# An antibody Fv against a phage head closure protein

Target, a phage head closure protein from Prevotellamassilia timonensis: MRAGPMTIKLKLMQPVTTTNRYGEAHTSYKHVRTIWAEQVKMSGSRQEQVAEHFASYAALFRIRSAHPVREHWQVEQLGGYLYNVEAVEPNTRRGLLTLICSRANP

Starting antibody Fv: VH: QVQLQQWGAGLLKPSETLSLTCGVYGESLSGYLWSWVRQPPGKRLEWIGEIDYDGVTFYHPSLKSRVTISLDMSKNQFSLNLTSVTAADTAVYFCARELPEFEGIFDPWGQGTLVTVSS VL: DIQMTQSPSFVSASVGDRVTITCRASQGIYNALAWYQQKPGKAPKLVIYAASKLLSGVPSRFSGSGSGTEFTLTISSLQPEDFATYYCQHAYSPLSFGQGTKLEIK

Predicted complex (target, then binder):
Amino acid sequence: MRAGPMTIKLKLMQPVTTTNRYGEAHTSYKHVRTIWAEQVKMSGSRQEQVAEHFASYAALFRIRSAHPVREHWQVEQLGGYLYNVEAVEPNTRRGLLTLICSRANP
Amino acid sequence: QVQLQQWGAGLLKPSETLSLTCGVYGESLSGYLWSWVRQPPGKRLEWIGEIDYDGVTFYHPSLKSRVTISLDMSKNQFSLNLTSVTAADTAVYFCARELPEFEGIFDPWGQGTLVTVSS
Amino acid sequence: DIQMTQSPSFVSASVGDRVTITCRASQGIYNALAWYQQKPGKAPKLVIYAASKLLSGVPSRFSGSGSGTEFTLTISSLQPEDFATYYCQHAYSPLSFGQGTKLEIK
Repeated sequence: MRAGPMTIKLKLMQPVTTTNRYGEAHTSYKHVRTIWAEQVKMSGSRQEQVAEHFASYAALFRIRSAHPVREHWQVEQLGGYLYNVEAVEPNTRRGLLTLICSRANP
Repeated sequence: QVQLQQWGAGLLKPSETLSLTCGVYGESLSGYLWSWVRQPPGKRLEWIGEIDYDGVTFYHPSLKSRVTISLDMSKNQFSLNLTSVTAADTAVYFCARELPEFEGIFDPWGQGTLVTVSS
Repeated sequence: DIQMTQSPSFVSASVGDRVTITCRASQGIYNALAWYQQKPGKAPKLVIYAASKLLSGVPSRFSGSGSGTEFTLTISSLQPEDFATYYCQHAYSPLSFGQGTKLEIK
């Protein structure tokens, strides 16, 4: 499948772990890049297949594979919501990744 | 540190095909997005289109029917073809890299090539 | 499509002056905005990206502000090399540039 026009922007938010004065680990997020993305819309059957594996899924984003995003990152759609990246799935075509995301509470 | 240098014919007759090449030095084409932008004399910059490192293109809708952007990975170059030119296509043409920190914004740019379409 | 309008079209100023240039988008673009400097016969140079981030190597007298639909570029103390035409650009799709603001010596 060829990538369609990537017309939205995602902020890629990298987790950064710090230790407080009590020795406790805390995660914050660093904005690394703002990239082109496509929000994927699916038919009912494909949506059911994703939901079988990712019960908390709220959005799918398609991005180019050169971007460093991984599980446990956050992405924020410019003009939209903040999401947790639950899984990163290679597309059947080389050069693309699908981000399977749940809503994050700021 | 990355440098773009461009070349191609600068004088065309109506209906000919504009053909420009941009050479990329100090960085591989891979991992980046590459664009062509033009500036008609005394007017604003106009984005033409982009190509990614896998050869996937996206063109400005107003030019889509006449534009082809392509890569040559072995030469680390990308090119612009614009068919059926008219006087309205007279402009300085620039190649540019999209900024990896914020895609859709450009740095660096090539030096520019004036293309004149005569009657 | 999103239209970009700059004001003023023309600024006459002296070395040492503070100059502010404004760019307005026809729709909200959040921080997806860049400022470029262009001298006659040269390619544009990126000055500000993400509305307010200074490109490495650009003098600190340049600053950008704004979000949504209204944006400003400020030069705090003009130097001789700052006389040029300045363009704003939104980074949504299809991206487009403002008409420019020519800054010249009084």

The starting antibody sits on target strands bearing Lys9, Thr34 through Trp36, and Arg64, and reaches loops at Ala66, His67, Leu78 and Gly79. Antibody residues are marked HC (heavy chain) or LC (light chain) and numbered sequentially along each chain; unmarked residues belong to the target.

All structures and outcomes here come from computer prediction, with nothing measured in the laboratory. Each variant is made from, and compared with, the best design so far, called the baseline.

## The central strands and their rim

Problem: What follows from changing HC tyrosine 53 to leucine, glutamate 101 to histidine, glutamate 103 to tryptophan and glycine 104 to tryptophan?

Solution: The variant is much less likely to bind, by the model, and has no reliable pose. In the baseline, HC Glu103 hydrogen-bonds with Lys9, Thr34, Trp36 and His67. Adjacent tryptophans may crowd this polar network, though no mutation is tested alone.

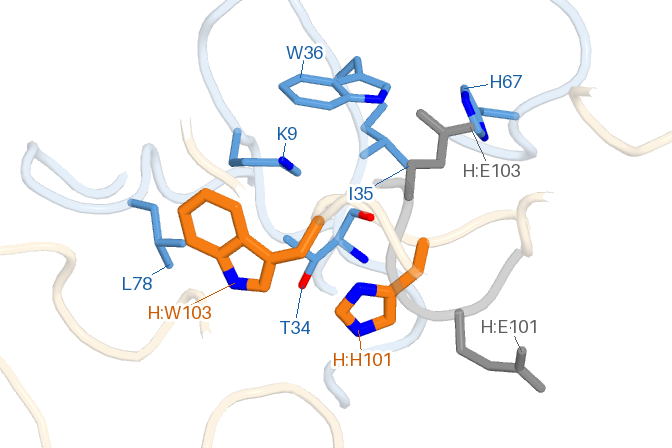
HC glutamate 103 to tryptophan and glutamate 101 to histidine, overlaid near Thr34, Trp36 and His67, with old side chains gray, new ones orange and target residues blue. Dashes in these pictures mark polar contacts in a single prediction; the text counts only contacts that most of the models share.

Problem: How does HC proline 100 to glutamate fare with LC alanine 32 to phenylalanine, tyrosine 92 to leucine and proline 94 to phenylalanine?

Solution: By the model, binding becomes far less likely, and the placement is uncertain. The original residues at most graze the target, so their contacts do not explain the loss.

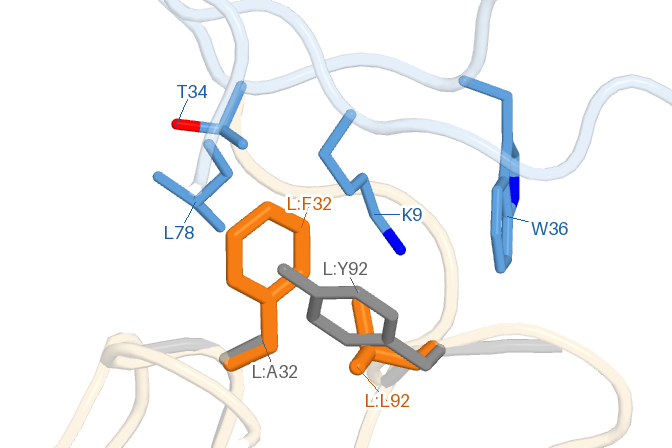
LC tyrosine 92 to leucine and alanine 32 to phenylalanine, overlaid near Lys9, Trp36 and Leu78.

Problem: What about HC tyrosine 53 to leucine and glutamate 103 to histidine, plus LC tyrosine 30 to valine and asparagine 31 to leucine?

Solution: The model finds this variant much less likely to bind and cannot place it reliably. Histidine may not reproduce the hydrogen bonds of HC Glu103. Aromatic rings also disappear from HC Tyr53, which lies against Ala66, and LC Tyr30, which covers Leu78 and Gly79.

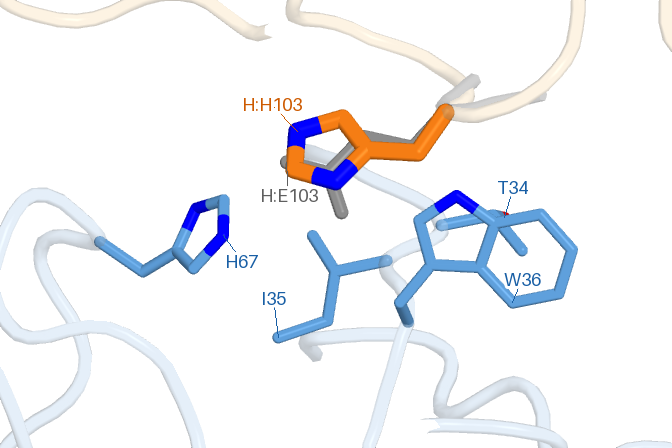
HC glutamate 103 to histidine, overlaid near Thr34, Ile35, Trp36 and His67.

Problem: What results from HC aspartate 54 to arginine and glutamate 98 to isoleucine, with LC tyrosine 30 to methionine and alanine 91 to arginine?

Solution: Binding is far less likely, by the model, with no dependable pose. In the baseline, HC Glu98 hydrogen-bonds to Trp36, and the LC Ala91 backbone to Lys9. The new arginines would sit near Arg94 and Lys9, so charge repulsion may contribute.

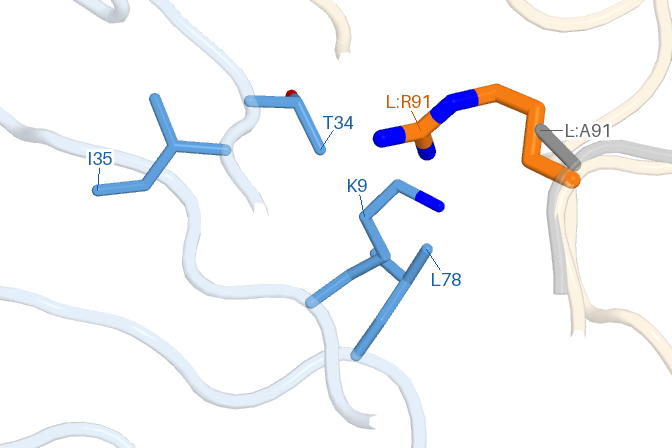
LC alanine 91 to arginine, overlaid near Lys9, Thr34 and Leu78.

Problem: What does HC aspartate 52 to histidine do alone?

Solution: It makes the antibody less likely to bind, by the model. Histidine still rests against Arg64 but loses the aspartate's salt bridge, and HC Phe102 loses its packing against Lys9. A negative charge probably suits this position better than a mostly neutral ring.

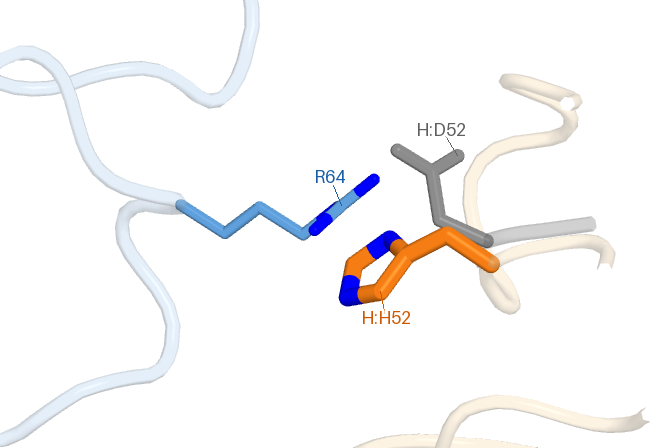
HC aspartate 52 to histidine, beside Arg64.

## Around Leu78 and Lys9

Problem: How does HC glutamate 103 to tyrosine combine with LC tyrosine 30 to glutamate?

Solution: The pair leaves the antibody much less likely to bind, by the model, and without a clear pose. A bulky ring may disrupt the hydrogen bonds around Trp36, while a carboxylate seems a poor cover for nonpolar Leu78.

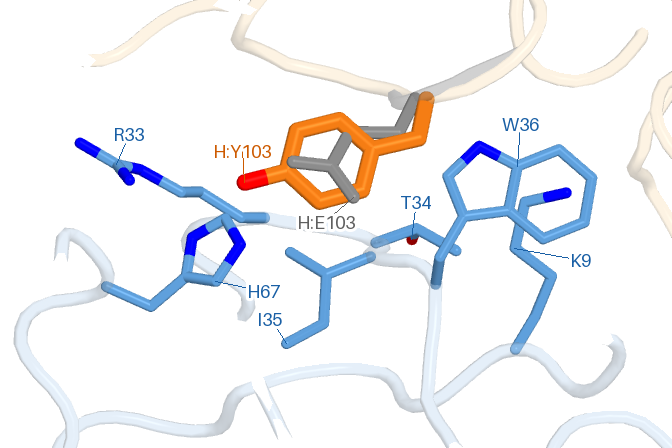
HC glutamate 103 to tyrosine, overlaid near Lys9, Thr34, Trp36 and His67.

Problem: What happens with LC tyrosine 30 to leucine and tyrosine 92 to glycine?

Solution: The model rates binding far less likely and settles on no convincing pose. LC Tyr30 ordinarily covers Leu78 and Gly79, while LC Tyr92 brushes Lys9, Trp36 and Leu78. Removing both rings may leave this patch underfilled, and glycine may loosen the loop.

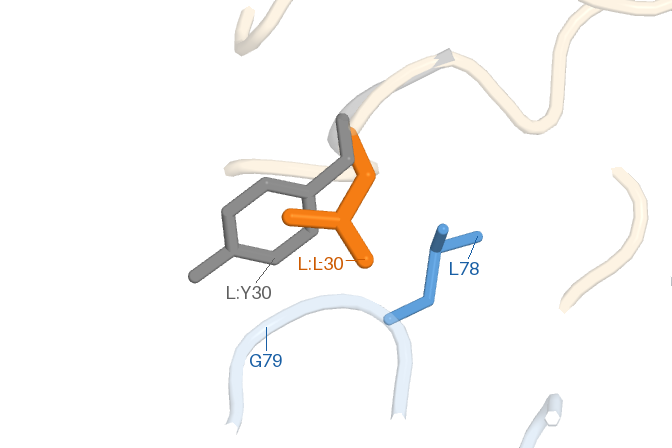
LC tyrosine 30 to leucine, overlaid near Leu78 and Gly79.

Problem: What is the effect of HC tyrosine 32 to phenylalanine with LC tyrosine 92 to phenylalanine?

Solution: This variant is more likely to bind, by the model, and becomes the baseline. LC Phe92 nestles against Lys9 and Leu78, which tyrosine only brushes, although HC Phe102 gives up its packing against Lys9. Dropping the hydroxyl may suit the leucine and the lysine's hydrocarbon stem. HC position 32 has no steady target contact either way, but its contribution cannot be excluded.

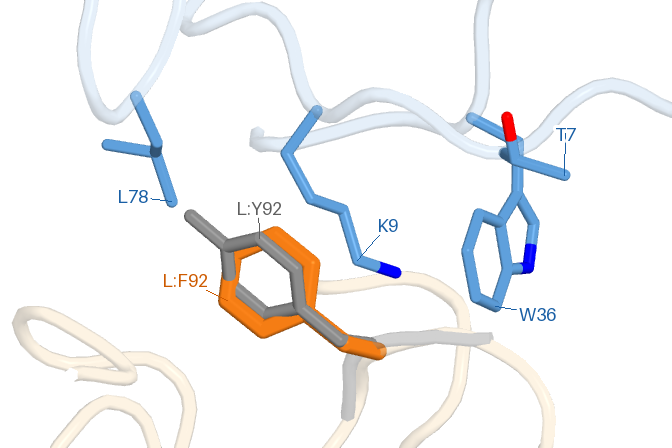
LC tyrosine 92 to phenylalanine, among Thr7, Lys9, Trp36 and Leu78.

Problem: Where do HC glutamate 101 to asparagine, glutamate 103 to methionine and glycine 104 to glutamate lead, together with LC phenylalanine 92 to glutamate?

Solution: By the model, the variant is much less likely to bind, and its pose is unresolved. Methionine lacks the hydrogen-bonding carboxylate of HC Glu103, and charge replaces a ring beside Leu78. Either could matter, as could crowding at HC position 104.

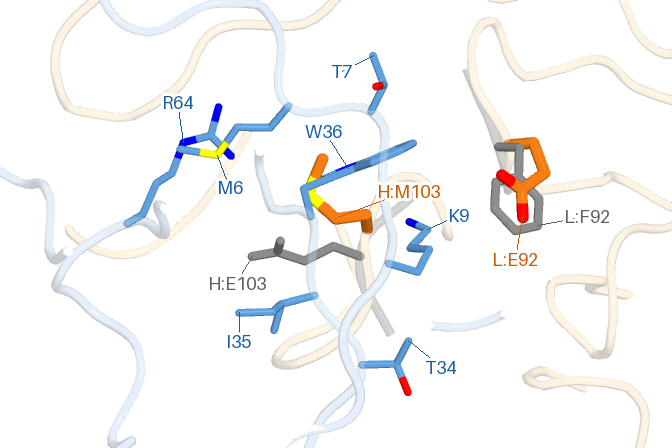
HC glutamate 103 to methionine and LC phenylalanine 92 to glutamate, overlaid near Lys9, Trp36 and Arg64.

Problem: What comes of HC phenylalanine 58 to leucine with LC tyrosine 30 to arginine?

Solution: Binding is much less likely, by the model, and the antibody docks differently. HC position 58 moves from Pro5 to Arg93, while LC position 30 leaves Leu78 and Gly79 and merely skims Pro90. The tyrosine may help hold the original orientation, though the two mutations cannot be separated.

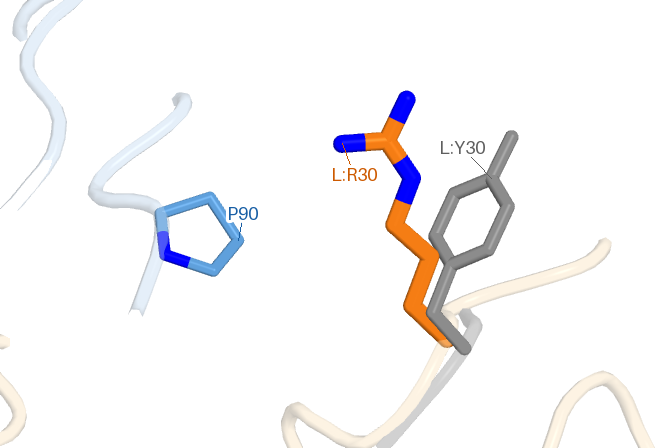
LC tyrosine 30 to arginine near Pro90, with the baseline laid onto the variant's pose.

## The target's N-terminus and Trp36

Problem: How do HC leucine 29 to phenylalanine, valine 56 to glutamine and phenylalanine 58 to alanine fare with LC proline 94 to leucine?

Solution: The model judges the variant more likely to bind, and all four mutations join the baseline. HC position 58 trades packing against Pro5 for light contact with Arg2, Ala3 and Gly4. LC Leu94, unlike the proline, lies against Arg2, which also gains packing from HC Trp47 and a salt bridge with HC Glu50. HC Tyr59 forms a backbone hydrogen bond with Ala3.

HC Gln56 only grazes Arg94, and HC Phe29 has no steady contact. Packing is lost between LC Phe92 and Lys9, and between LC Ser93 and both Thr7 and Trp36. Alanine may make room for the target's N-terminus while leucine supports it, but the credit belongs to the set.

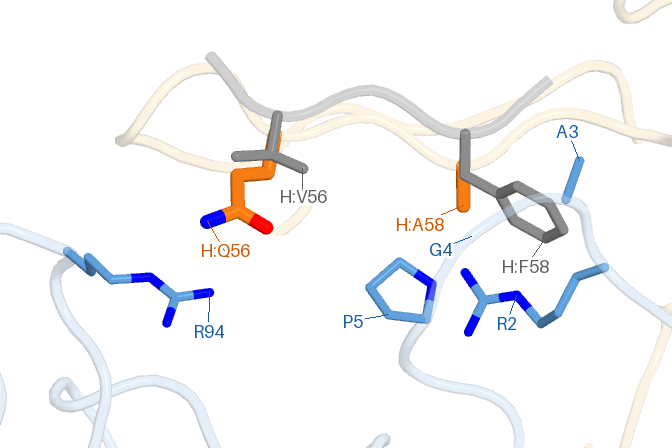
HC phenylalanine 58 to alanine and valine 56 to glutamine, near Arg2 through Pro5 and Arg94.

Problem: What about HC glutamate 98 to valine with LC serine 93 to threonine?

Solution: Together they make binding far less likely, by the model. Valine cannot supply the glutamate's hydrogen bond to Trp36, and LC Leu95 also loses its packing there. LC Thr93 brushes Trp36, as serine does, and also Arg2. A looser hold on Trp36 is a plausible cause.

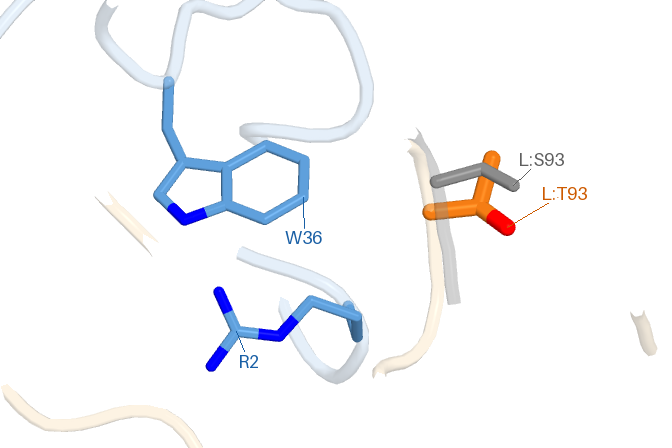
LC serine 93 to threonine, near Arg2 and Trp36.

Problem: What follows from HC phenylalanine 102 to serine with LC tyrosine 30 to tryptophan, alanine 91 to valine and leucine 95 to alanine?

Solution: This variant is much less likely to bind, by the model, and lacks a trustworthy pose. In the baseline, HC Phe102 leans on Thr34 and LC Leu95 on Trp36. Shrinking them may open gaps, while the larger residues may crowd Leu78 and Lys9.

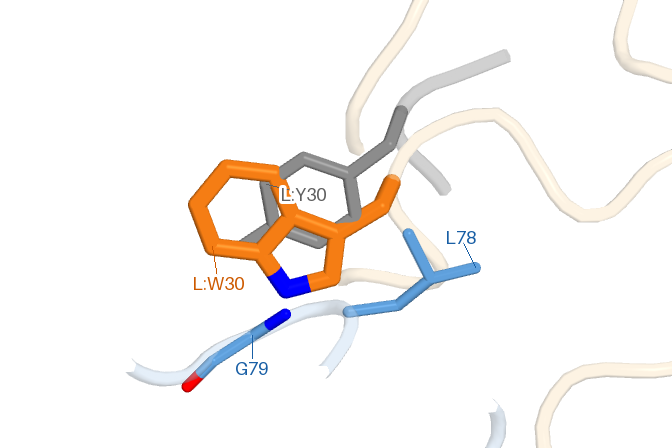
LC tyrosine 30 to tryptophan, beside Leu78 and Gly79.

Problem: What does HC glycine 104 to serine do alone?

Solution: By the model, it makes binding far less likely. Serine hydrogen-bonds to and presses against Trp36, which glycine only skims. However, HC Trp47 loses its packing against Arg2, and Ala3 loses its hydrogen bond with HC Tyr59 and packing with HC Lys64. The added side chain may shift the fit, gaining local contact at a greater cost elsewhere.

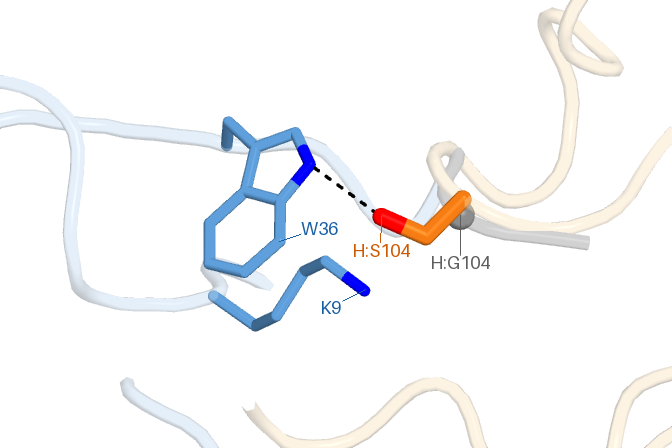
HC glycine 104 to serine, beside Lys9 and Trp36.

Problem: How does LC serine 93 to glycine fare?

Solution: The model considers it much less likely to bind and cannot position it with confidence. The serine's faint contact with Trp36 does not explain this; glycine may make the loop too flexible.

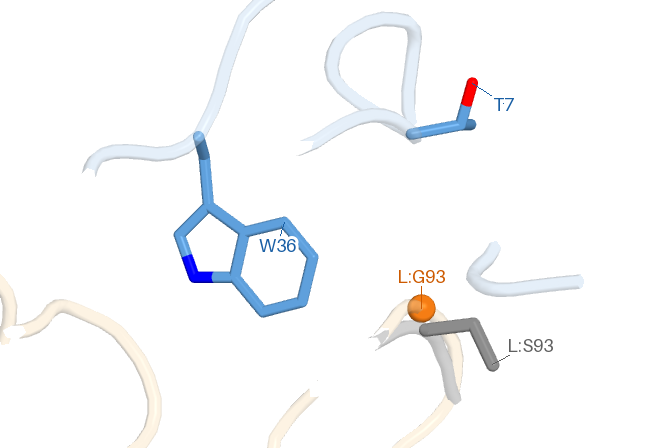
LC serine 93 to glycine, overlaid near Thr7 and Trp36.

## Around Arg94

Problem: What is the effect of HC aspartate 54 to histidine?

Solution: The antibody is more likely to bind, by the model, and the mutation is kept. Histidine rests against Arg94 and Gly95, which aspartate scarcely reaches, suggesting that a broad ring serves better here than negative charge. Arg64 also exchanges its salt bridges with HC Glu50 and HC Asp52 for one with HC Glu103.

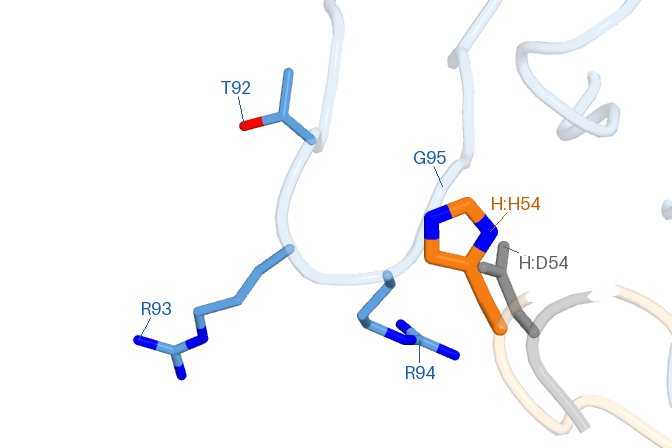
HC aspartate 54 to histidine, beside Thr92 through Gly95.

## The whole interface

The best design carries Phe29, Phe32, His54, Gln56 and Ala58 in HC, and Phe92 and Leu94 in LC. By the model, it is far more likely to bind than the start, with a confidently predicted interface.

Best design: VH: QVQLQQWGAGLLKPSETLSLTCGVYGESFSGFLWSWVRQPPGKRLEWIGEIDYHGQTAYHPSLKSRVTISLDMSKNQFSLNLTSVTAADTAVYFCARELPEFEGIFDPWGQGTLVTVSS VL: DIQMTQSPSFVSASVGDRVTITCRASQGIYNALAWYQQKPGKAPKLVIYAASKLLSGVPSRFSGSGSGTEFTLTISSLQPEDFATYYCQHAFSLLSFGQGTKLEIK

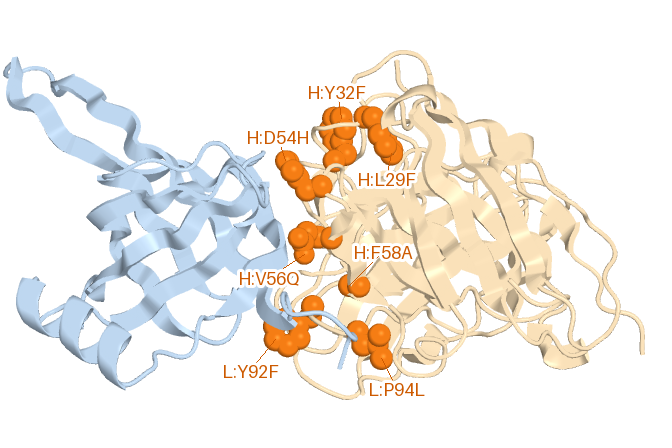
The final complex, with the target pale blue, the antibody pale orange and side chains that differ from the start as orange spheres.

At the center, the predictions favor HC Glu103, whose backbone and carboxylate link the Thr34 to Trp36 strand with Lys9, Arg64 and His67. The HC Glu101 backbone and HC Phe102 ring hold Thr34, and the LC Ala91 backbone holds Lys9. Trp36 takes a polar partner in HC Glu98 and a nonpolar one in LC Leu95, while aromatic LC Tyr30 and LC Phe92 cover Leu78. These positions change only in combinations, so their individual importance is inferred.

At the edges, the predictions favor HC Asp52 beside Arg64 and HC His54 against Arg94. For the target's N-terminus, they favor small HC Ala58 together with hydrophobic LC Leu94, with HC Trp47 and HC Glu50 meeting Arg2. They argue against replacing HC Glu103 or LC Tyr30, placing charge beside Leu78, enlarging HC Gly104, or reducing LC Ser93 to glycine.